Biochemist: What surface does this nanobody cover on its target, a DUF86 domain-containing protein from Flavobacteriales?

The target sequence is MEIDKNLFRLEHIAENIERIENLIKILHSFDNFERKWIESEAMIQCFEIIGEAANHISEDLKGKYPEVAWNEIRGMRNYISHEYFGLQLDSLWDAAINDIPILKKQILKIKSDLTTKS

The starting nanobody is EVQLVESGGGLVQAGGFLRLSCELRGSTSRIRGMAWFRQAPGKEREFVAGMGLYPYYAEFVKGRFTISRDNAKSTVYLQMSSLKPEDTAIYFCARAKLNLYLRRPEDMDYWGRGTQVTVSS

Backbone model:
Amino acid sequence: MEIDKNLFRLEHIAENIERIENLIKILHSFDNFERKWIESEAMIQCFEIIGEAANHISEDLKGKYPEVAWNEIRGMRNYISHEYFGLQLDSLWDAAINDIPILKKQILKIKSDLTTKS
Amino acid sequence: EVQLVESGGGLVQAGGFLRLSCELRGSTSRIRGMAWFRQAPGKEREFVAGMGLYPYYAEFVKGRFTISRDNAKSTVYLQMSSLKPEDTAIYFCARAKLNLYLRRPEDMDYWGRGTQVTVSS
């Protein structure tokens, strides 16, 4: 039961990482990201969903993968929902380009570990 | 080359206030993730607060410290209140390699020299 719930949340994270990758392809640049408010809102929502999913991953699993920025990622949802004006688009774009590929590799590794152990 | 210059440390009475500053010098674009760590004598360096996409705090300092950023000055601040003798440590500013990975020393690529905070009872 806990493994199934963790795997569900990891799949949610992976899906939204792919959505971020697609948004990068559509936008090509920060200038476009800043100008196109619909796509910037979609990117923000992807980060929010990733944070929400990470919040629901068990502490046991998080403890096994301490290299993942669990706490920083899980807090994203709450911050976006309550403190939106503090979010800077240039930082978000940089995170999409540079942080997200690292997170992707980490999430896919965990998913693989969970599914091969079962 | 990136340099981090801390200031604002000192001696303060328990219950007191301090504001630490960390100026990022030599950067060509913008502040990425920035974090404050502290190290008490005989202890390991521990995360205090970070500013990446949003402010983030270690559990033990929640509600007492506030991290903030002034991009125009390339400066990150740590406003410390309700200080306790247990907060006595050298406080280090650090720049993270990324925006989301802020809690571990290995997530940092540059460190300041540190500023001493001493809280007397």

Structural biologist: A mostly helical patch running from target P66 to Q106, where acidic E67, E72, D94 and D99 lie among nonpolar residues such as M76, A95 and I102. All three CDRs reach it. Numbering is sequential along each chain, not an antibody scheme. Every structure and binding effect we discuss is a computational prediction rather than a measurement.

Biochemist: The starting design is the current lead, then. Is Y54S/L98Y predicted to improve binding, or is it a liability?

Structural biologist: Neither; it's about neutral, so the lead stays. In CDR2, Y54 lies against target E72, G75, M76 and Y79 and hydrogen-bonds to the backbone of N71 and E72. Serine only grazes that patch. In CDR3, tyrosine keeps the leucine's contacts with target N98, D99 and I102. Binder R32 and N99 lose some contacts too. Both substitutions may be tolerated, or one may offset the other.

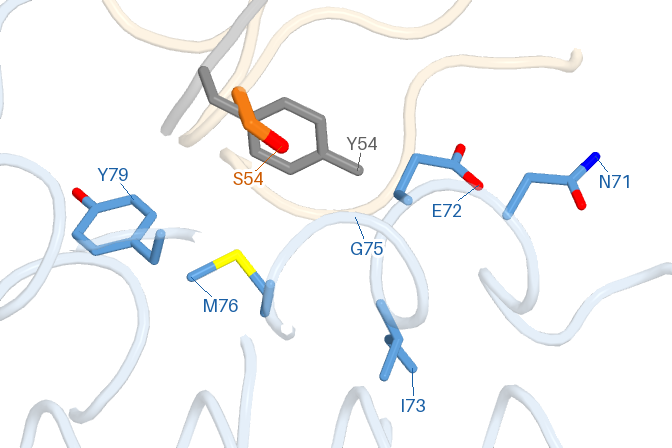
Y54S beside target N71, E72, I73, G75, M76 and Y79, with the old side chain gray, the new one orange and target residues blue. Each close-up shows one of several predicted models, with close polar atoms joined by dashes; the text goes by what most predictions agree on, which may be fewer bonds.

Biochemist: Should I expect L98D to boost binding?

Structural biologist: No, expect a steep decline, with no reliable bound arrangement. Aspartate removes a nonpolar contact with target I102 and would put negative charge beside target D99. Either could contribute.

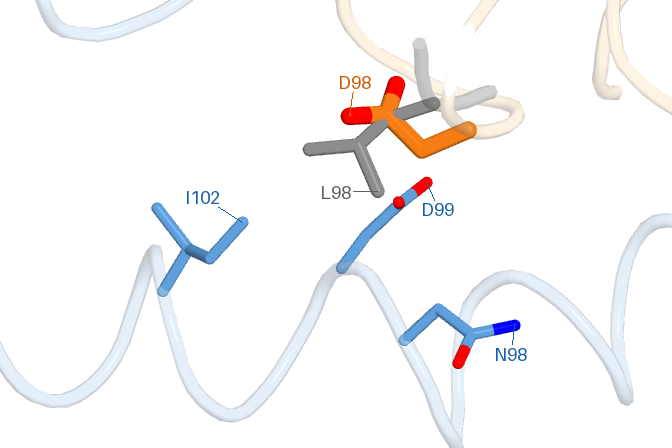
L98D with target N98, D99 and I102.

Biochemist: Is predicted binding preserved, improved, or reduced following L102Q?

Structural biologist: Greatly reduced, and the model cannot place the nanobody with any certainty. Binder L102 hydrogen-bonds to target E72 through its backbone, which glutamine could also do, so the contacts don't explain this. Perhaps leucine helps hold CDR3 in shape.

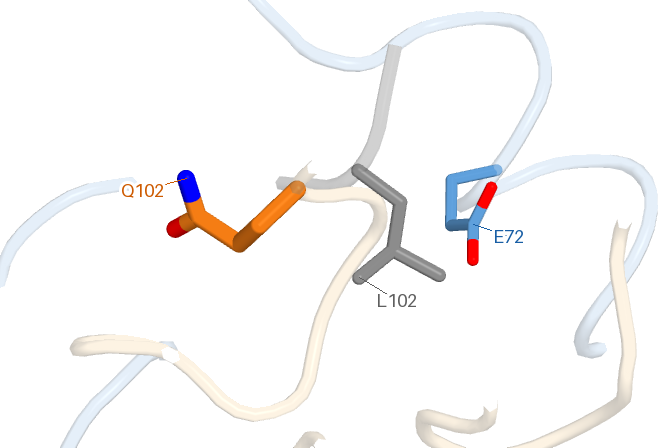
L102Q with target E72.

Biochemist: Up, down, or flat: how does L98R/R104N affect modelled binding?

Structural biologist: Far down, with no trustworthy complex. Arginine replaces the leucine resting against target N98, D99 and I102, while asparagine shortens the CDR3 side chain that reaches target E67. The potential for a salt bridge with target D99 doesn't rescue the design, though I can't divide the blame.

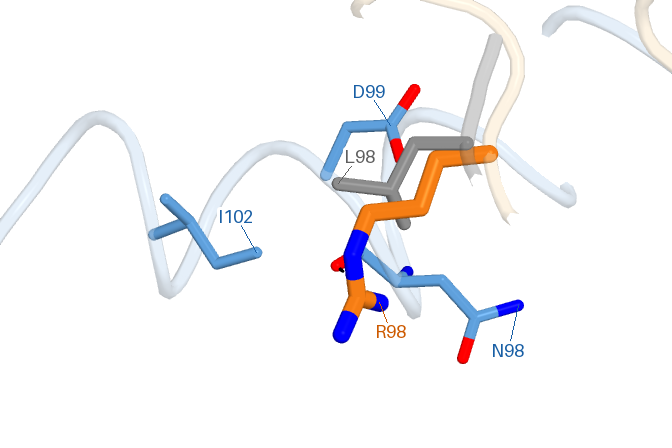
L98R with target N98, D99 and I102.

Biochemist: Is R32F/L100H/L102V a predicted gain in affinity?

Structural biologist: No, it reduces predicted affinity sharply and leaves the docking uncertain. Phenylalanine cannot make the salt bridge from CDR1's R32 to target D94. Histidine puts a polar ring where binder L100 meets target D99, and β-branched valine might distort the backbone that bonds to target E72. Any of these could matter.

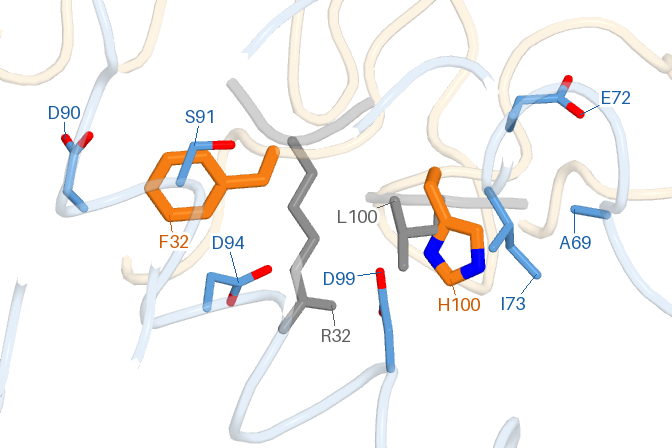
L100H and R32F with target A69, E72, I73, D90, S91, D94 and D99.

Biochemist: Which direction does computed affinity move with L98K?

Structural biologist: Steeply downward, again without a credible complex. Either charge alone is now disfavored at binder position 98, while tyrosine was accommodated alongside Y54S. I infer that the site beside target I102 wants an uncharged, largely hydrophobic side chain, despite the nearby acid.

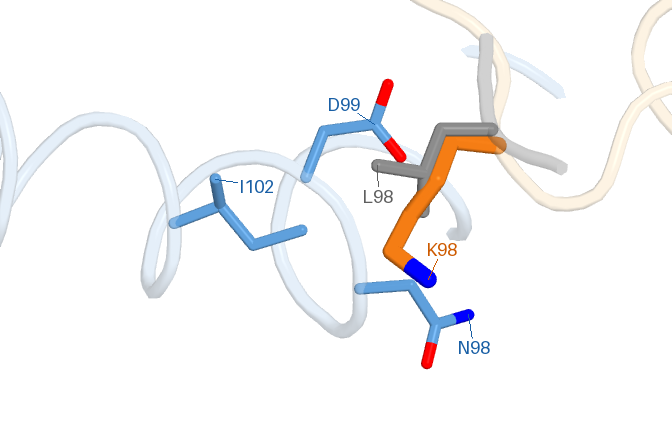
L98K with target N98, D99 and I102.

Biochemist: Does R30Y/L100D/Y101H improve predicted binding, or is it a liability?

Structural biologist: It's a severe liability, and no binding mode emerges clearly. In the lead, CDR1's R30 touches target S91 and forms a salt bridge with D94, which tyrosine cannot. Aspartate at binder 100 would face target D99. Histidine shortens binder Y101, which lies against target V68, A69 and I102 and hydrogen-bonds to Q106 and the L103 backbone. The costs can't be separated.

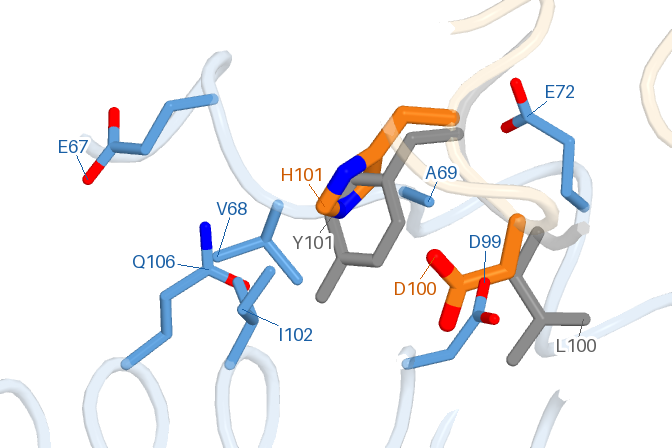
L100D and Y101H, laid onto the earlier design's pose, with target E67, V68, A69, E72, D99, I102 and Q106.

Biochemist: Would you expect a boost from Y101L/R104G?

Structural biologist: No, expect a large decline. Leucine merely brushes target A69, losing the tyrosine's broad contact and hydrogen bonds, and glycine gives up target E67. Binder R30 and framework R69 find new partners, including a salt bridge from R69 to target D90, but these apparently cannot compensate for what CDR3 loses.

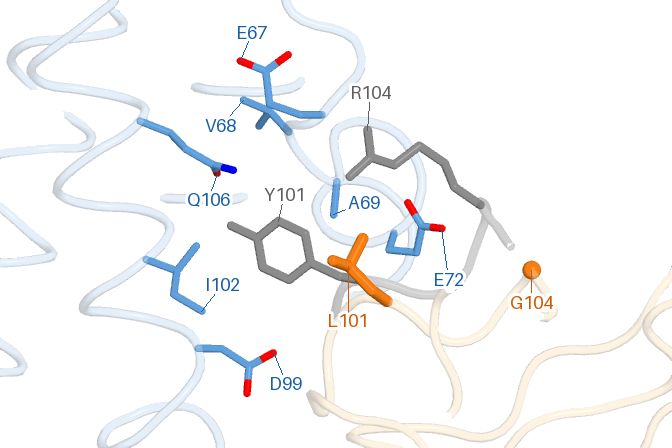
Y101L and R104G with target E67, V68, A69, E72, D99, I102 and Q106.

Biochemist: After R32Q/R103K/R104L, is modelled binding preserved, improved, or reduced?

Structural biologist: Heavily reduced. Glutamine loses the salt bridge to target D94, and leucine lets go of target E67. Lysine still touches target E72, but without the backbone hydrogen bond binder R103 made. Binder N99 and Y101 also lose contacts, although CDR1 gains some. Shedding positive charge against this acidic surface may be part of the cost.

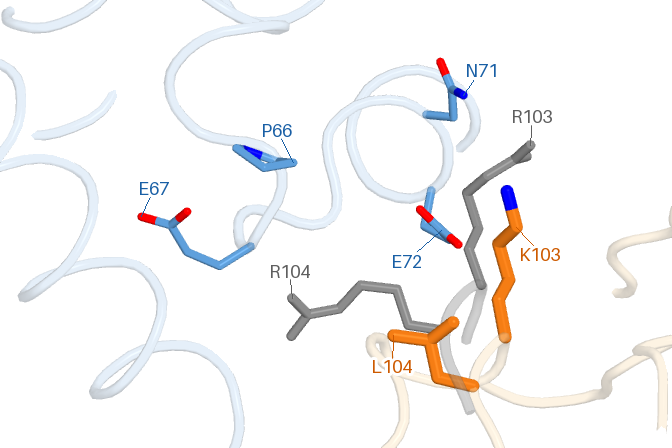
R103K and R104L with target P66, E67, N71 and E72.

Biochemist: Is the prediction for P55F/L100F/R103A up, down, or flat?

Structural biologist: Down, though less drastically. Phenylalanine at binder 100 keeps the backbone bond to target D99 and also reaches target M76, A95 and I100, so a large hydrophobe seems to fit. But phenylalanine at binder 55 loses the proline's contact with target Y79, and alanine at 103 scarcely reaches target E72. Those losses may outweigh the added contact.

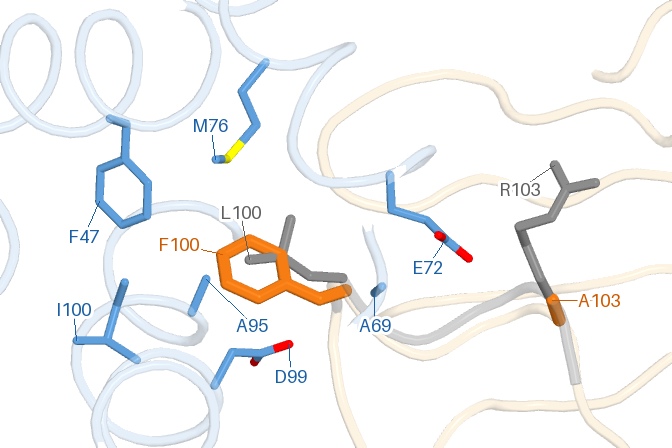
L100F and R103A with target F47, A69, E72, M76, A95, D99 and I100.

Biochemist: Is L100P a gain-of-affinity substitution in the model?

Structural biologist: No, predicted affinity falls a long way, and the complex is unresolved. Binder L100 both touches target D99 and bonds to it through the backbone. Proline has no amide hydrogen to donate and restricts the backbone, so it probably disrupts that bond or the loop's shape.

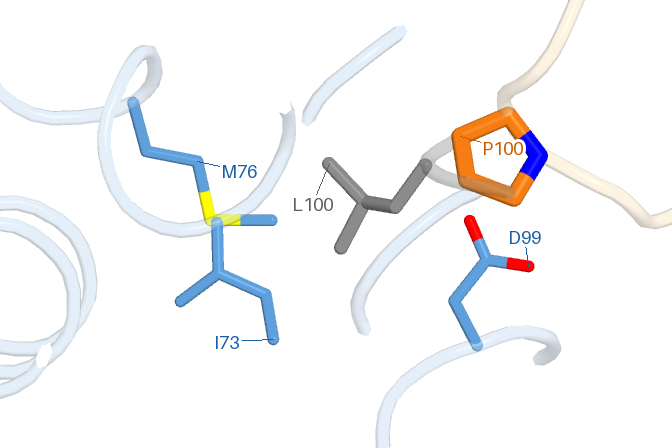
L100P with target I73, M76 and D99.

Biochemist: Which way does predicted affinity move with Y56V?

Structural biologist: Upward, and this becomes the current lead. CDR2's Y56 touched and hydrogen-bonded to target N71, whereas valine sits against target E72. Binder R103 gains a salt bridge to E72, while binder L53 slips away from target L92 and A95. Removing the ring may let the arginine settle beside the acid, which could be worth more than the lost hydrogen bond.

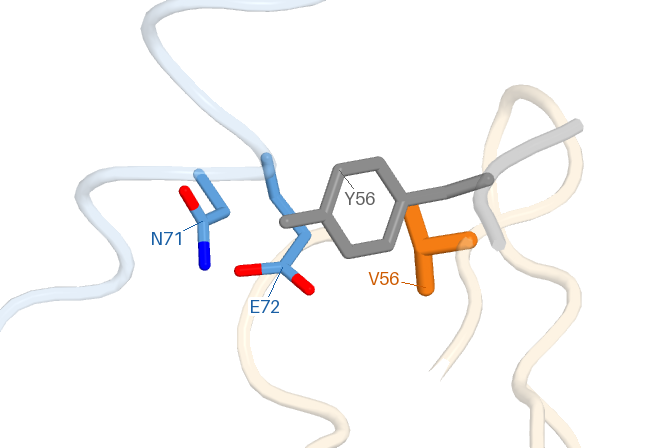
Y56V with target N71 and E72.

Biochemist: On that lead, is V56Q expected to help binding, or is it a liability?

Structural biologist: It's a liability, so valine stays. Glutamine still touches target E72, and CDR2 regains contact with target Y79, L92 and A95. However, binder Y101 no longer rests against target Q106, and binder R104 leaves target E67. The cost may lie in that shift of CDR3, since the local contact explains little.

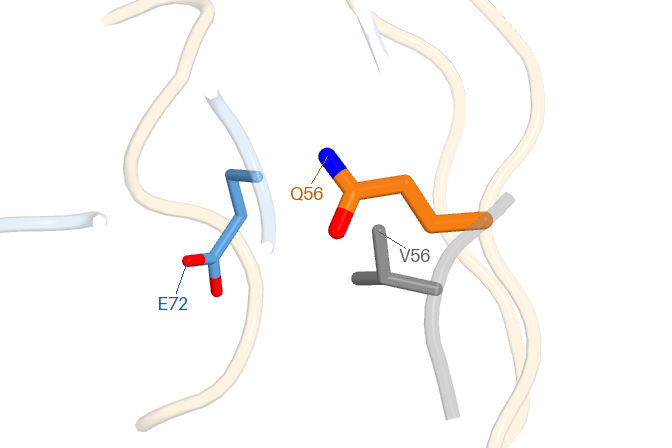
V56Q with target E72.

Biochemist: Should I expect Y101R/R103Y/R104G to boost binding?

Structural biologist: No, expect a major decline. Arginine at binder 101 trades the tyrosine's whole network for a hydrogen bond to the backbone of target E67. Tyrosine at 103 touches target E72 but cannot form the salt bridge, and glycine at 104 loses target E67. Added CDR2 contacts don't make up for it. Every design replacing binder Y101 has fared badly, though always with other substitutions present.

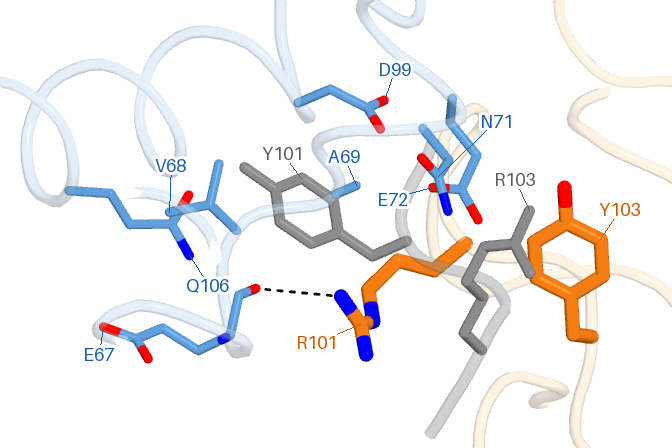
Y101R and R103Y with target E67, V68, A69, N71, E72, D99 and Q106.

Biochemist: Is computed binding preserved, improved, or reduced following R32T/L53I?

Structural biologist: Improved, and both join V56 in the current lead. Threonine gives up the salt bridge to target D94, so that bridge is evidently dispensable here. In CDR2, leucine touched target M76 and S91; isoleucine keeps those, adds target L92 and A95, and makes a backbone-to-backbone hydrogen bond with target Q88. Binder G52 bonds to target S91, and binder P55 meets target Y79, though binder N99 loosens. A better-seated CDR2 is a plausible reason, but neither substitution appears alone.

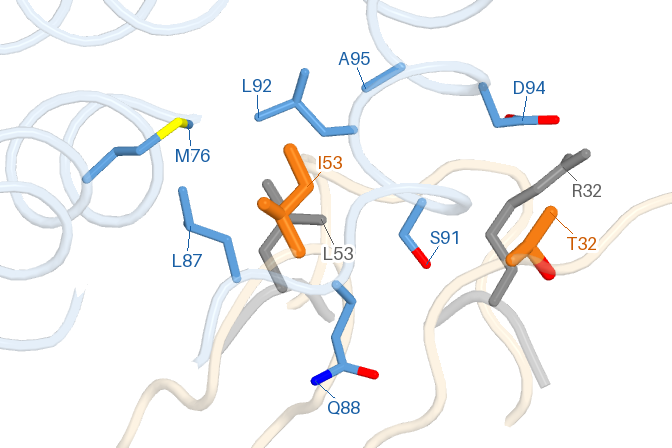
L53I and R32T with target M76, L87, Q88, S91, L92, D94 and A95.

Biochemist: Up, down, or flat: what does I31P do to predicted binding?

Structural biologist: Flat, and the lead keeps isoleucine. CDR1's I31 rests against target D90. Proline retains that contact, reaches target D94 and gains a backbone hydrogen bond to target S91. Extra contacts at this edge don't translate into a predicted gain.

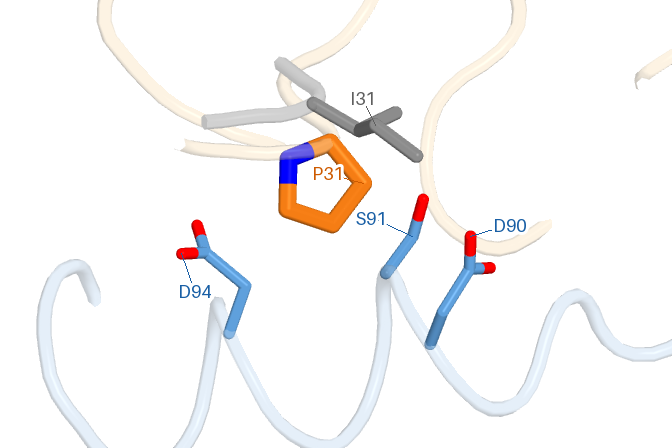
I31P with target D90, S91 and D94.

Biochemist: Would I31L/M108I be a predicted gain in affinity?

Structural biologist: No, it reduces predicted affinity. Leucine leaves target D90 and only skims S91. Binder position 108, in CDR3, has no lasting contact as either residue. Yet binder I53 loses target M76, binder L102 its bond to target E72, and binder R103 its contact with target N71. Either substitution might be shifting the loops indirectly.

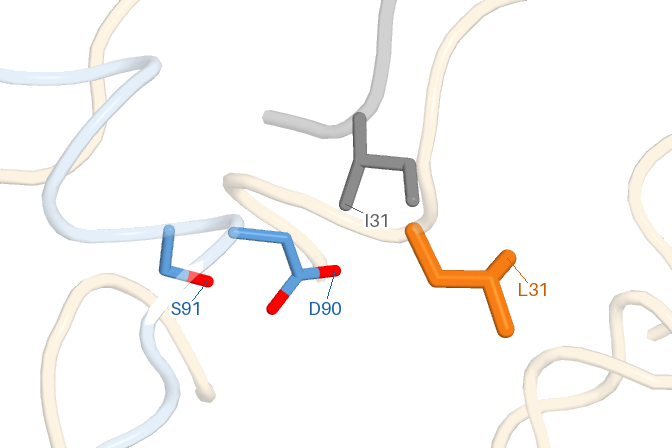
I31L with target D90 and S91.

Biochemist: Which direction does modelled affinity move with V56Q/K97R/E106D?

Structural biologist: Upward, making this the current lead. Glutamine touches target E72 more lightly than valine did, and CDR3 positions 97 and 106 make no sustained contact before or after. Still, binder L100 now reaches target E72 and M76, and binder R104 reaches target P66, while framework R69 releases target Q88 and D90. V56Q alone hurt an earlier lead, so its effect may depend on context, or the conservative CDR3 substitutions may reposition the loop enough to outweigh it.

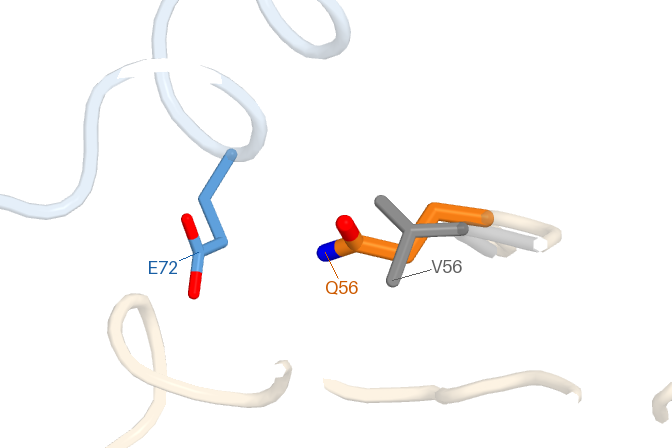
V56Q with target E72.

Biochemist: Which design is best overall?

Structural biologist: That one, carrying R32T/L53I/Y56Q/K97R/E106D relative to the start. It is predicted to bind far better than the starting nanobody, with a confidently modelled interface.

Its sequence is EVQLVESGGGLVQAGGFLRLSCELRGSTSRITGMAWFRQAPGKEREFVAGMGIYPQYAEFVKGRFTISRDNAKSTVYLQMSSLKPEDTAIYFCARARLNLYLRRPDDMDYWGRGTQVTVSS

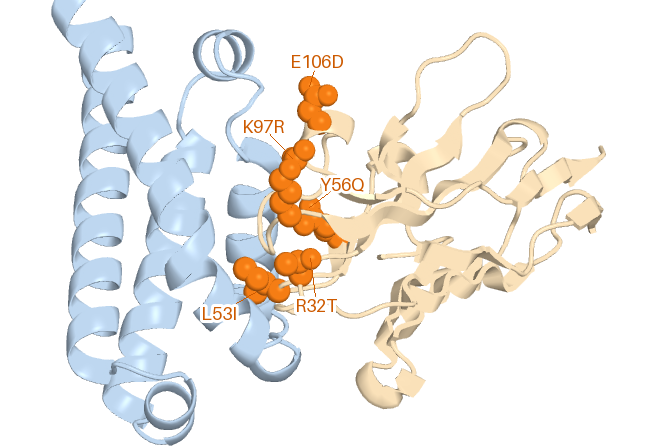
The whole final complex, with the target pale blue, the binder pale orange and side chains that differ from the start as orange spheres.

Biochemist: So what does this target want from a binder?

Structural biologist: The predictions favor keeping the CDR3 stretch from 98 to 104. That means an uncharged hydrophobe at 98 beside target I102, asparagine at 99 bonding to target D94, and leucine at 100 and 102, with backbone bonds to target D99 and E72. They also favor tyrosine at 101 reaching target Q106, and arginines at 103 and 104 beside target E72 and E67, although the evidence for those comes from combined substitutions.

In CDR2, they favor isoleucine at 53 against target M76, L92 and A95, seen together with threonine at 32, and proline at 55 against target Y79. Valine beats tyrosine at 56, with glutamine succeeding only in combination. In CDR1, R30 retains a salt bridge to target D94.

They disfavor charge at binder 98, proline at 100, glutamine at 102, and combinations that strip out Y101 or the arginines following it. Even on this acidic surface, the modelled interface seems to need nonpolar fit and an intact CDR3 shape as much as complementary charge.